The target is the C-terminal helicase domain of replication protein 1a from Cowpea chlorotic mottle virus, and the binder is a 73-residue miniprotein.

Target sequence: TETWRCPQDVISAVQTLKRGGNRTSKYLGWKSHSKVSRSISHKEIASPLQVTLSREKFYLTMTQADKAALVSRAKDFPELDKAWIEKHIKTVHEAQGVSVDHAVLVRLKSTKCDLFKTEEYCLVALTRHKITFEYLYVGMLSGDLIFRSIS

Starting binder sequence: GPLRPPEAALAEWDRLARGERAAPDESEYARALGRVMFFLDFGPIEERDRPRLQRISSRIFERGERVHARASQ

The predicted pose of the binder on its target:
Amino acid sequence: TETWRCPQDVISAVQTLKRGGNRTSKYLGWKSHSKVSRSISHKEIASPLQVTLSREKFYLTMTQADKAALVSRAKDFPELDKAWIEKHIKTVHEAQGVSVDHAVLVRLKSTKCDLFKTEEYCLVALTRHKITFEYLYVGMLSGDLIFRSIS
Amino acid sequence: GPLRPPEAALAEWDRLARGERAAPDESEYARALGRVMFFLDFGPIEERDRPRLQRISSRIFERGERVHARASQ
């Protein structure tokens, strides 16, 4: 299986998504034709106040609760209007099939969330971007496959 | 030809989407959602199947969100 949009380091991250399941052989034949070799970063944050929303980035969350918190945070940026918010702040489910240049996955509320433990769902989250992917998270989450695949 | 999901899997996803499974836990919804979204995103599909799969994924997501919210209280 080949991709023209996913950066090269995403293929490596996807191949390490084996913790919590037997999925690595499914992705062993993947190849990336993208010129982008390093796209992924992560940063622990203390609160939503440490999320600075940039017009060119798309913000993804696993849960509706975190999406609502980011929408509330967007009110601190008056130049980002309602139309921008609707287009750029989405759950990973809402972003299914969408490809963007810059994706930021944000986890704000500390709750149990089985989506972070689900290989296929994490794969969708990791494969939305063409240039950069950032994972911003509040605290460590036990069994977090996103963190394990990218660190 | 284009791949299509096995009919048994479609039936199972439909039952989850309609809420006709007794007491599914959050992980059952998360796994089903991941499989449907993976298929939509990476599997070749007949395009006439896409709207049904998208509806199934949306309903499974909604139900999983409700179970997640209750488990977090």

Every structure and every effect described here was computed, not measured: each effect rests on how favorably a structure prediction model rated the interface.

The first round tested A30K. A30 sat on the binder's second helix, where its small side chain packed against the target's D114. With A30K in place, the binder was predicted to underperform the working design, which was therefore kept. The model gave K30 no dependable position. Lysine's charge is opposite to that of D114, so the likelier problem was size: a long side chain had replaced a very small one.

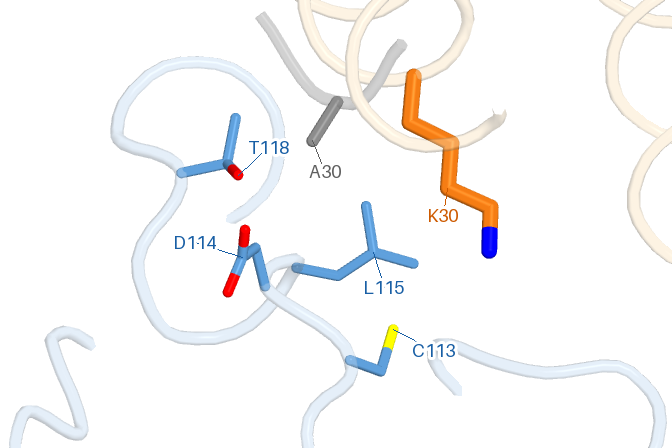
Close-up of A30K, with the old side chain in gray, the new one in orange and the target's residues, including D114 and L115, in blue. Throughout, dashed lines are the polar contacts of just the one model drawn; the text counts only contacts that most of the models share.

The second round tested E65D. E65, on the binder's third helix, used its side chain to hydrogen-bond to the backbone of the target's Q64 and also packed against that residue. Note on E65D: predicted binding went up, and by a large margin, so D65 was carried forward. The new aspartate kept both contacts with Q64. Elsewhere, the binder's F42 gained packing on the target's W4, and H68 gained packing on T63. Aspartate has the same charge as glutamate but is shorter, which perhaps suited the close spacing here.

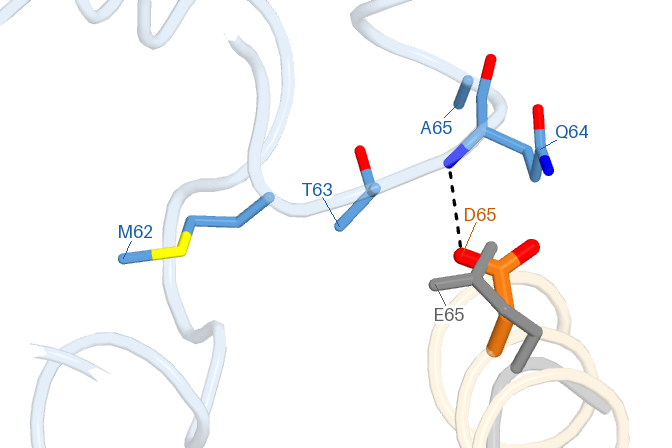
Close-up of E65D beside the target's M62, T63, Q64 and A65.

The third round combined M37Q/F42Y/D65N/H68Q. M37 and F42 were on helix 2, with M37 packed on the target's H93, Q96, Y121 and V124, and F42 on W4, L123 and T127. On helix 3, D65 held Q64 as before, and H68 packed on T63 and C113. Basically, the set pushed predicted binding sharply downward, and the working design stood. None of the four new side chains was placed with confidence. Swapping the greasy M37 for a polar glutamine may have contributed, but the substitutions came together and the loss can't be assigned.

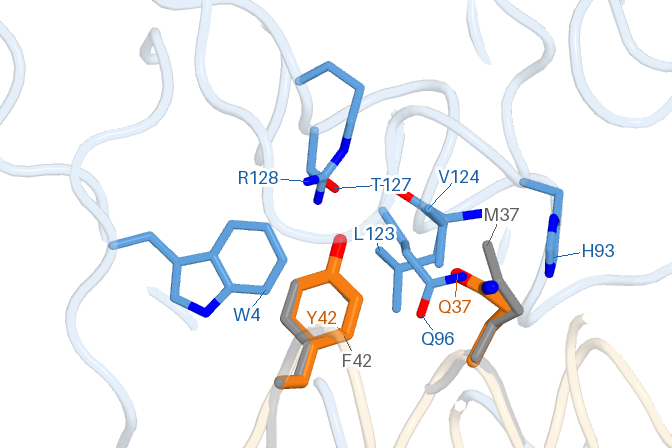
Close-up of F42Y and M37Q laid onto the earlier design's pose, with target residues W4, H93, Q96, L123, V124, T127 and R128.

The fourth round combined E26R/R31F/G34A/S58V. E26, on helix 2, hydrogen-bonded through its side chain to the backbone of the target's D114 and packed on that residue, despite the like charges nearby. R31 and G34 on the same helix made only marginal contact, R31 with T118 and G34 with T118, E120 and Y121. S58 on helix 3 lightly met H93. Once these four were in the sequence, affinity was predicted to be far lower, so they were dropped. The model offered no reliable placement for any of them, and which one did the damage remains open.

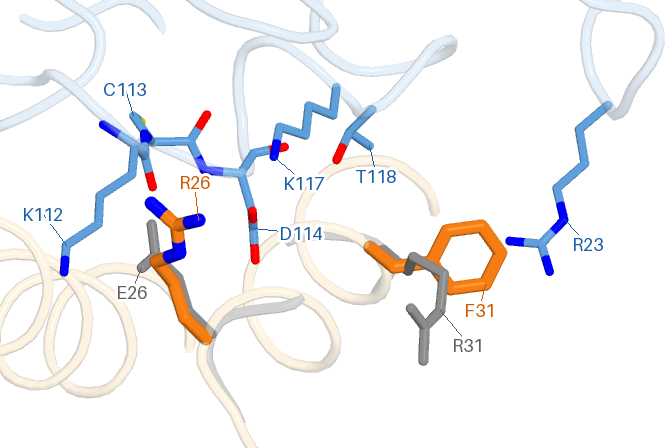
Close-up of E26R and R31F laid onto the earlier design's pose, with target residues R23, K112, C113, D114, K117 and T118.

The fifth round tested D65M alone. D65 still held the target's Q64 through a side-chain hydrogen bond to its backbone and through packing. The variant was annotated as strongly affinity-lowering, by prediction, and D65 stayed. M65 had no trustworthy pose. Methionine can't make the side chain's polar contact with the Q64 backbone, which probably explains much of the loss.

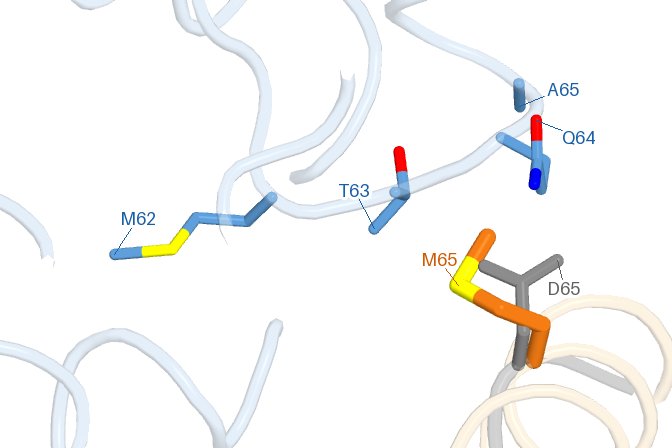
Close-up of D65M laid onto the earlier design's pose, with target residues M62, T63, Q64 and A65.

The sixth round tested D41N. D41, near the end of helix 2, formed a salt bridge with the target's R128, and its side chain hydrogen-bonded to the backbone of G97. For binding to the target, D41N was predicted to be beneficial, a plain gain, and N41 joined the working design. The asparagine gave up both contacts, hydrogen-bonding instead to Q96 and packing on Q96 and V124. A few contacts were lost elsewhere too: A30 with L115, M37 with H93, and F38 with L123. Neutral asparagine perhaps suits the uncharged Q96 and V124 better, but the contacts alone don't clearly account for the gain.

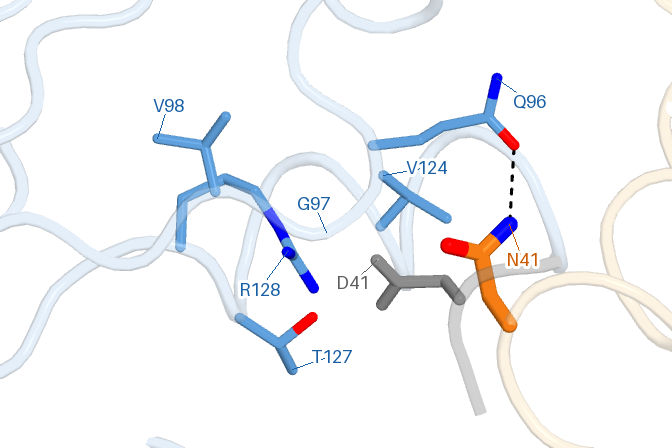
Close-up of D41N with target residues Q96, G97, V98, V124, T127 and R128.

The seventh round tested F38E. F38, in the middle of the interface on helix 2, packed on the target's E120. With F38E in place, the binder was predicted to fall far short of the working design, and F38 was retained. E38 did form a salt bridge with the target's K26. That single charge pair probably didn't make up for the lost aromatic surface, at least in this version of the binder.

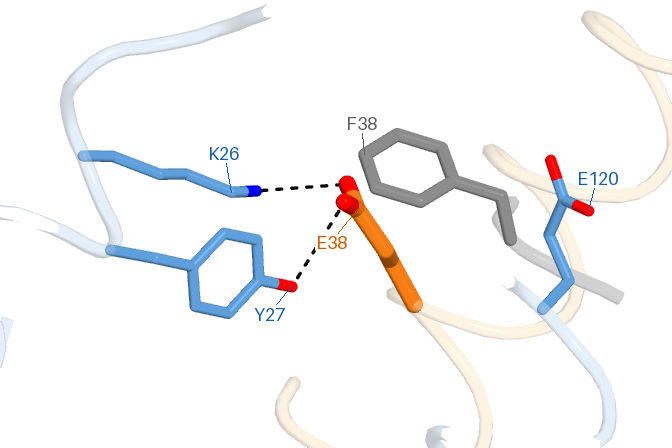
Close-up of F38E with target residues K26, Y27 and E120.

The eighth round combined R35Y/F42M/D65T/H68V. R35, on helix 2, had a salt bridge with the target's E120 but lay near the like-charged R23. F42 packed on W30, L123 and V124, and D65 held Q64. H68 packed on T63 and C113, its side chain hydrogen-bonding to the backbone of K112. Note on this set: predicted binding went down steeply, and nothing was carried over. No new side chain had a settled position. The set removed a charge pair, an aromatic ring and two polar groups, and any of these could have mattered.

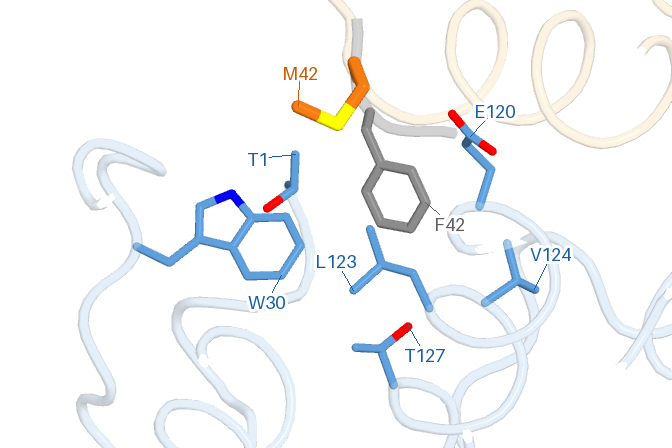
Close-up of F42M laid onto the earlier design's pose, with target residues T1, W30, E120, L123, V124 and T127.

The ninth round combined A30L/S57N/D65N/Q73K. A30 packed on the target's D114. S57, on helix 3, hydrogen-bonded to H93 through both its backbone and its side chain. D65 held Q64, and Q73, at the binder's very end, had no lasting contact. Basically, the combination pushed predicted binding far downward, leaving the working design unchanged. The new residues weren't confidently placed. Leucine at position 30 again put more bulk where alanine had been, a possible but unproven cause.

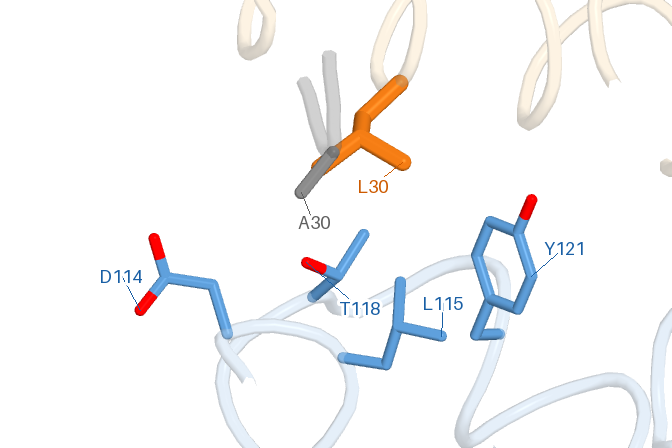
Close-up of A30L with target residues D114, L115, T118 and Y121.

The tenth round isolated D65N. D65 was still hydrogen-bonded to the backbone of the target's Q64 and packed on it. Once D65N was in the sequence, affinity was predicted to be about the same, and the working design kept its aspartate. N65 reproduced both contacts. Asparagine is close to aspartate in size and also polar, so the negative charge itself seems to matter little here.

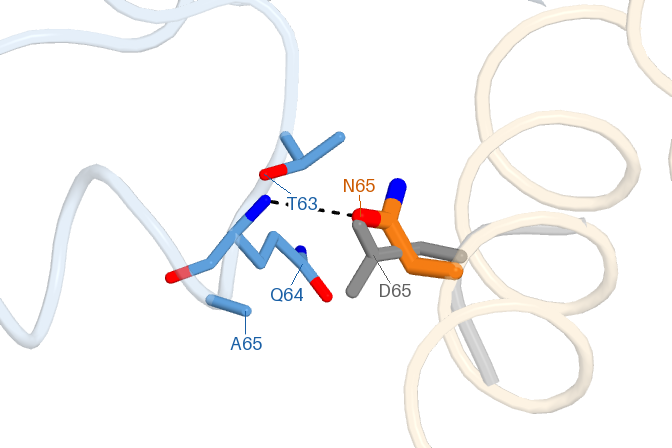
Close-up of D65N with target residues T63, Q64 and A65.

The eleventh round placed histidine at the same position, D65H, against the same Q64 contacts. The variant was annotated as affinity-lowering, with a large predicted loss, and was set aside. H65 had no clear pose. Histidine is polar but bulkier than aspartate or asparagine, so size is the likely difficulty.

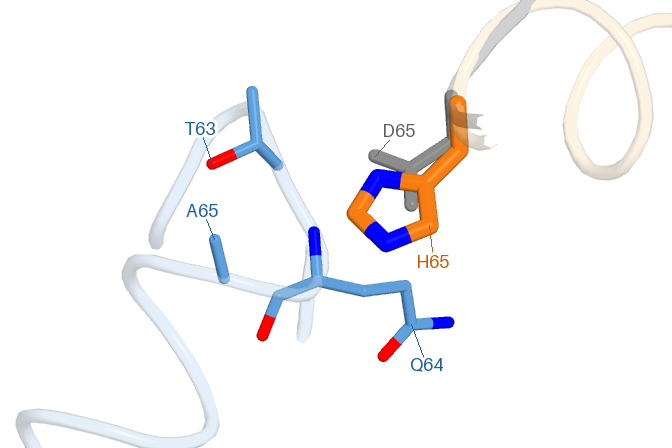
Close-up of D65H laid onto the earlier design's pose, with target residues T63, Q64 and A65.

The twelfth round tested E26L. E26 packed on the target's D114, with its side chain hydrogen-bonded to that residue's backbone and its charge close to a like one. For binding to the target, E26L was predicted to be harmful, a plain loss, and E26 remained. L26 still packed on D114, while M37 regained H93 and F38 regained L123. Leucine removed the like-charge clash but also the hydrogen bond, and the bond was probably worth more.

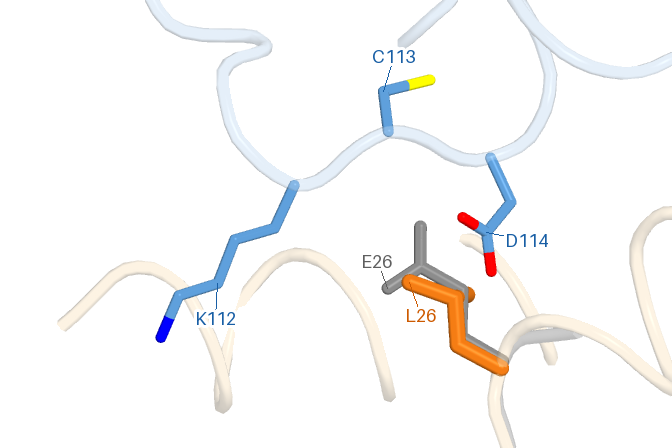
Close-up of E26L with target residues K112, C113 and D114.

The thirteenth round combined G34L/F38A/D65E/H68F. G34 made slight contact with the target's T118 and E120, and F38 packed on E120. D65 held Q64, while H68 packed on T63 and C113 and hydrogen-bonded to the K112 backbone. With the set in place, the binder was predicted to do much worse than the working design, which was left as it was. None of the replacements had a firm pose. D65E undid the second round's change, which may account for part of the drop, but the other three can't be cleared.

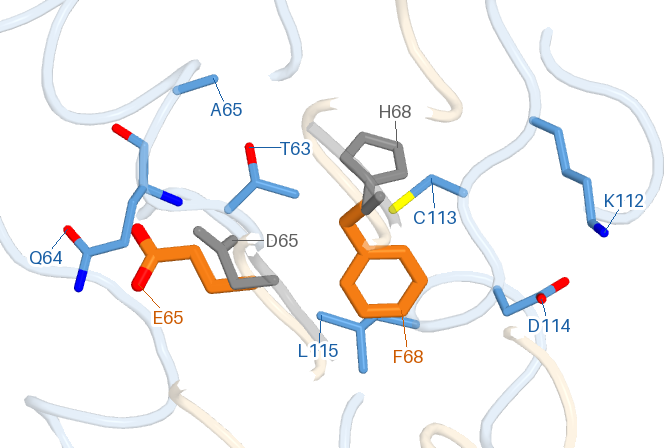
Close-up of H68F and D65E laid onto the earlier design's pose, with target residues T63, Q64, A65, K112, C113, D114 and L115.

The fourteenth round tested F61L. F61, on helix 3, packed on the target's Q64, T91 and H93. Note on F61L: predicted binding went down by a large margin, so F61 stayed. L61 reached only H93. Its neighbors suffered as well: S57 lost its backbone hydrogen bond to H93, and D65 lost both contacts with Q64. M37 and F38 gained packing on H93 and L123, which didn't compensate. Leucine is smaller and lacks the aromatic ring, so it probably filled this site poorly.

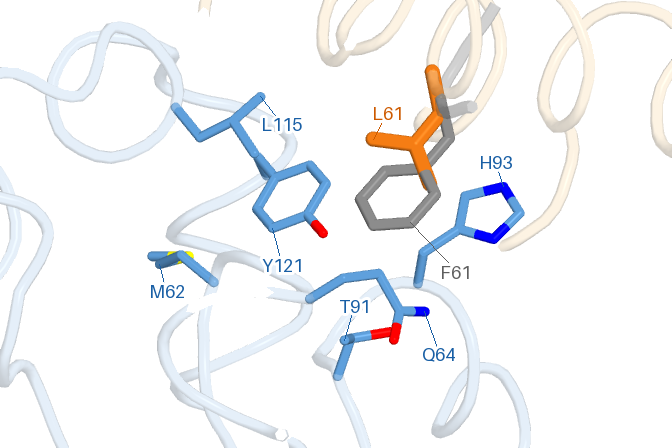
Close-up of F61L with target residues M62, Q64, T91, H93, L115 and Y121.

The fifteenth round combined L3E/A23D/F38E/G43A. L3, A23 and G43 all lay in loops without lasting target contact, while F38 packed on the target's E120. Basically, the set pushed predicted binding upward, a plain gain, and all four substitutions were carried forward. E3 formed a salt bridge with R23. E38 packed on R23 and E120 and hydrogen-bonded to Y27, though near E120's like charge. A43 lightly touched R23 and K26, and D23 touched nothing steadily. Added negative charge near the basic R23 and K26 may have helped. F38E had lost badly alone, so its effect seems to depend on its surroundings, but which partner mattered is unknown.

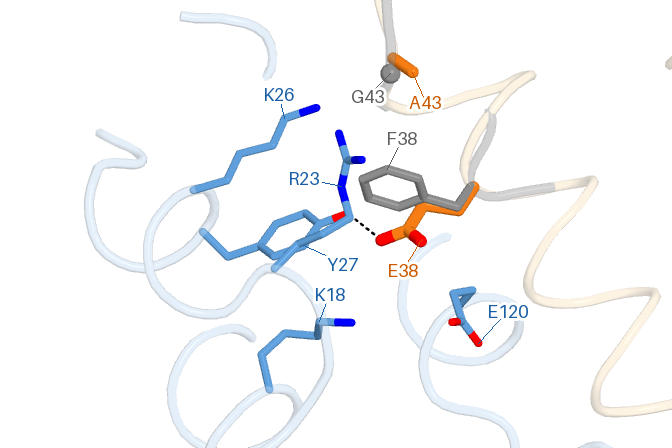
Close-up of F38E and G43A with target residues K18, R23, K26, Y27 and E120.

The sixteenth round combined E38L/F42R/F61L/D65N. E38 had the contacts just described. F42 now packed on the target's Y27, W30, L123 and V124, with a backbone hydrogen bond to K26. F61 packed on Q64, T91, H93 and Y121, and D65 held Q64. Once these were in the sequence, affinity was predicted to be far lower, and they were rejected. No new side chain was placed with confidence. F61L had been costly alone and D65N nearly neutral, so F61L is a reasonable suspect, but F42R and E38L were never separated from it.

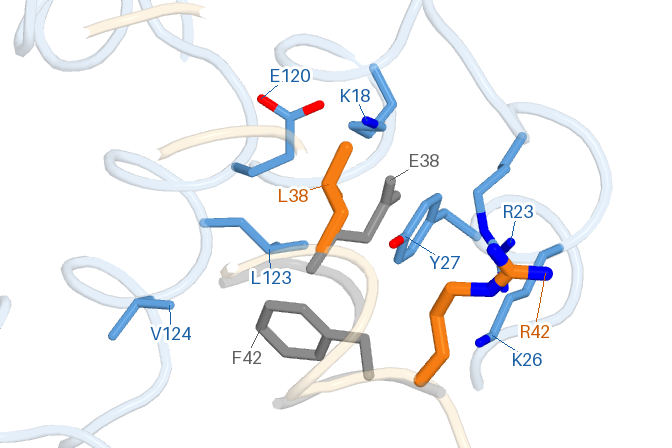
Close-up of F42R and E38L laid onto the earlier design's pose, with target residues K18, R23, K26, Y27, E120, L123 and V124.

The seventeenth round combined E26L/E38I/F42Q/S57T. E26 held the target's D114, E38 met R23, Y27 and E120, F42 packed among Y27, W30, L123 and V124, and S57 made its two hydrogen bonds to H93. The variant was annotated as strongly affinity-lowering, again by prediction, and the working design survived intact. The model found no dependable pose for the four. E26L had already cost something alone; the shares of the others can't be told apart.

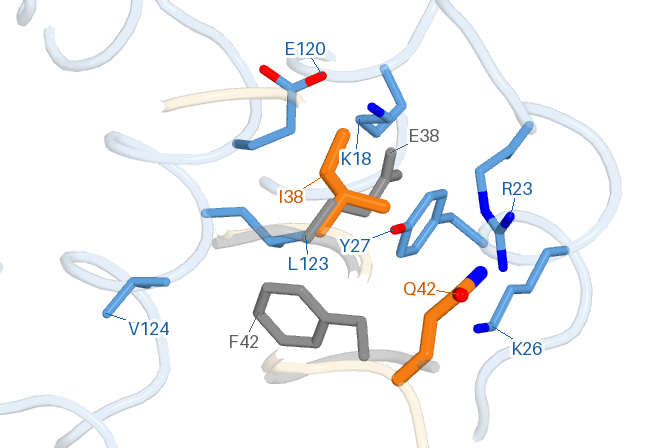
Close-up of F42Q and E38I laid onto the earlier design's pose, with target residues K18, R23, K26, Y27, E120, L123 and V124.

The best design overall was therefore the one from the fifteenth round, carrying L3E, A23D, F38E, D41N, G43A and E65D, and predicted to bind far better than the start.

Final binder sequence: GPERPPEAALAEWDRLARGERADPDESEYARALGRVMEFLNFAPIEERDRPRLQRISSRIFERGDRVHARASQ

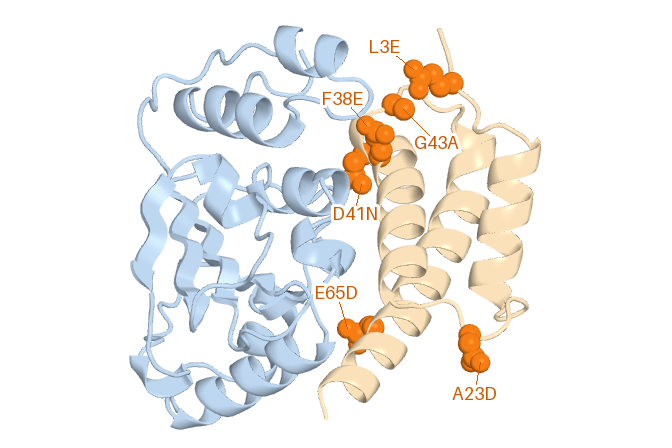
The whole final complex, with the target in pale blue, the binder in pale orange and the side chains that differ from the start as orange spheres.

For this target, the predictions favor a binder that places two helices against it, each position with its own demand. Position 65, facing the target's Q64, wants a short polar side chain: aspartate and asparagine scored alike, while glutamate, methionine and histidine were much worse. Position 61 wants phenylalanine, since leucine alone was costly. Position 26 favors glutamate over leucine, apparently for its hydrogen bond to the D114 backbone, and position 30 favors something small, with lysine a clear step down. At position 41, asparagine beat aspartate.

Other lessons are less certain. Keeping F42 and M37 as large nonpolar side chains looks prudent, as does keeping S57 and H68, but their replacements were tried only in groups. Acidic residues near the target's R23 and K26 look promising as a set, yet glutamate at position 38 failed without its partners. What to avoid, on these predictions, is replacing several contact residues at once: every such group lost heavily, while the one group that gained altered mostly loop positions that had been making no steady contact.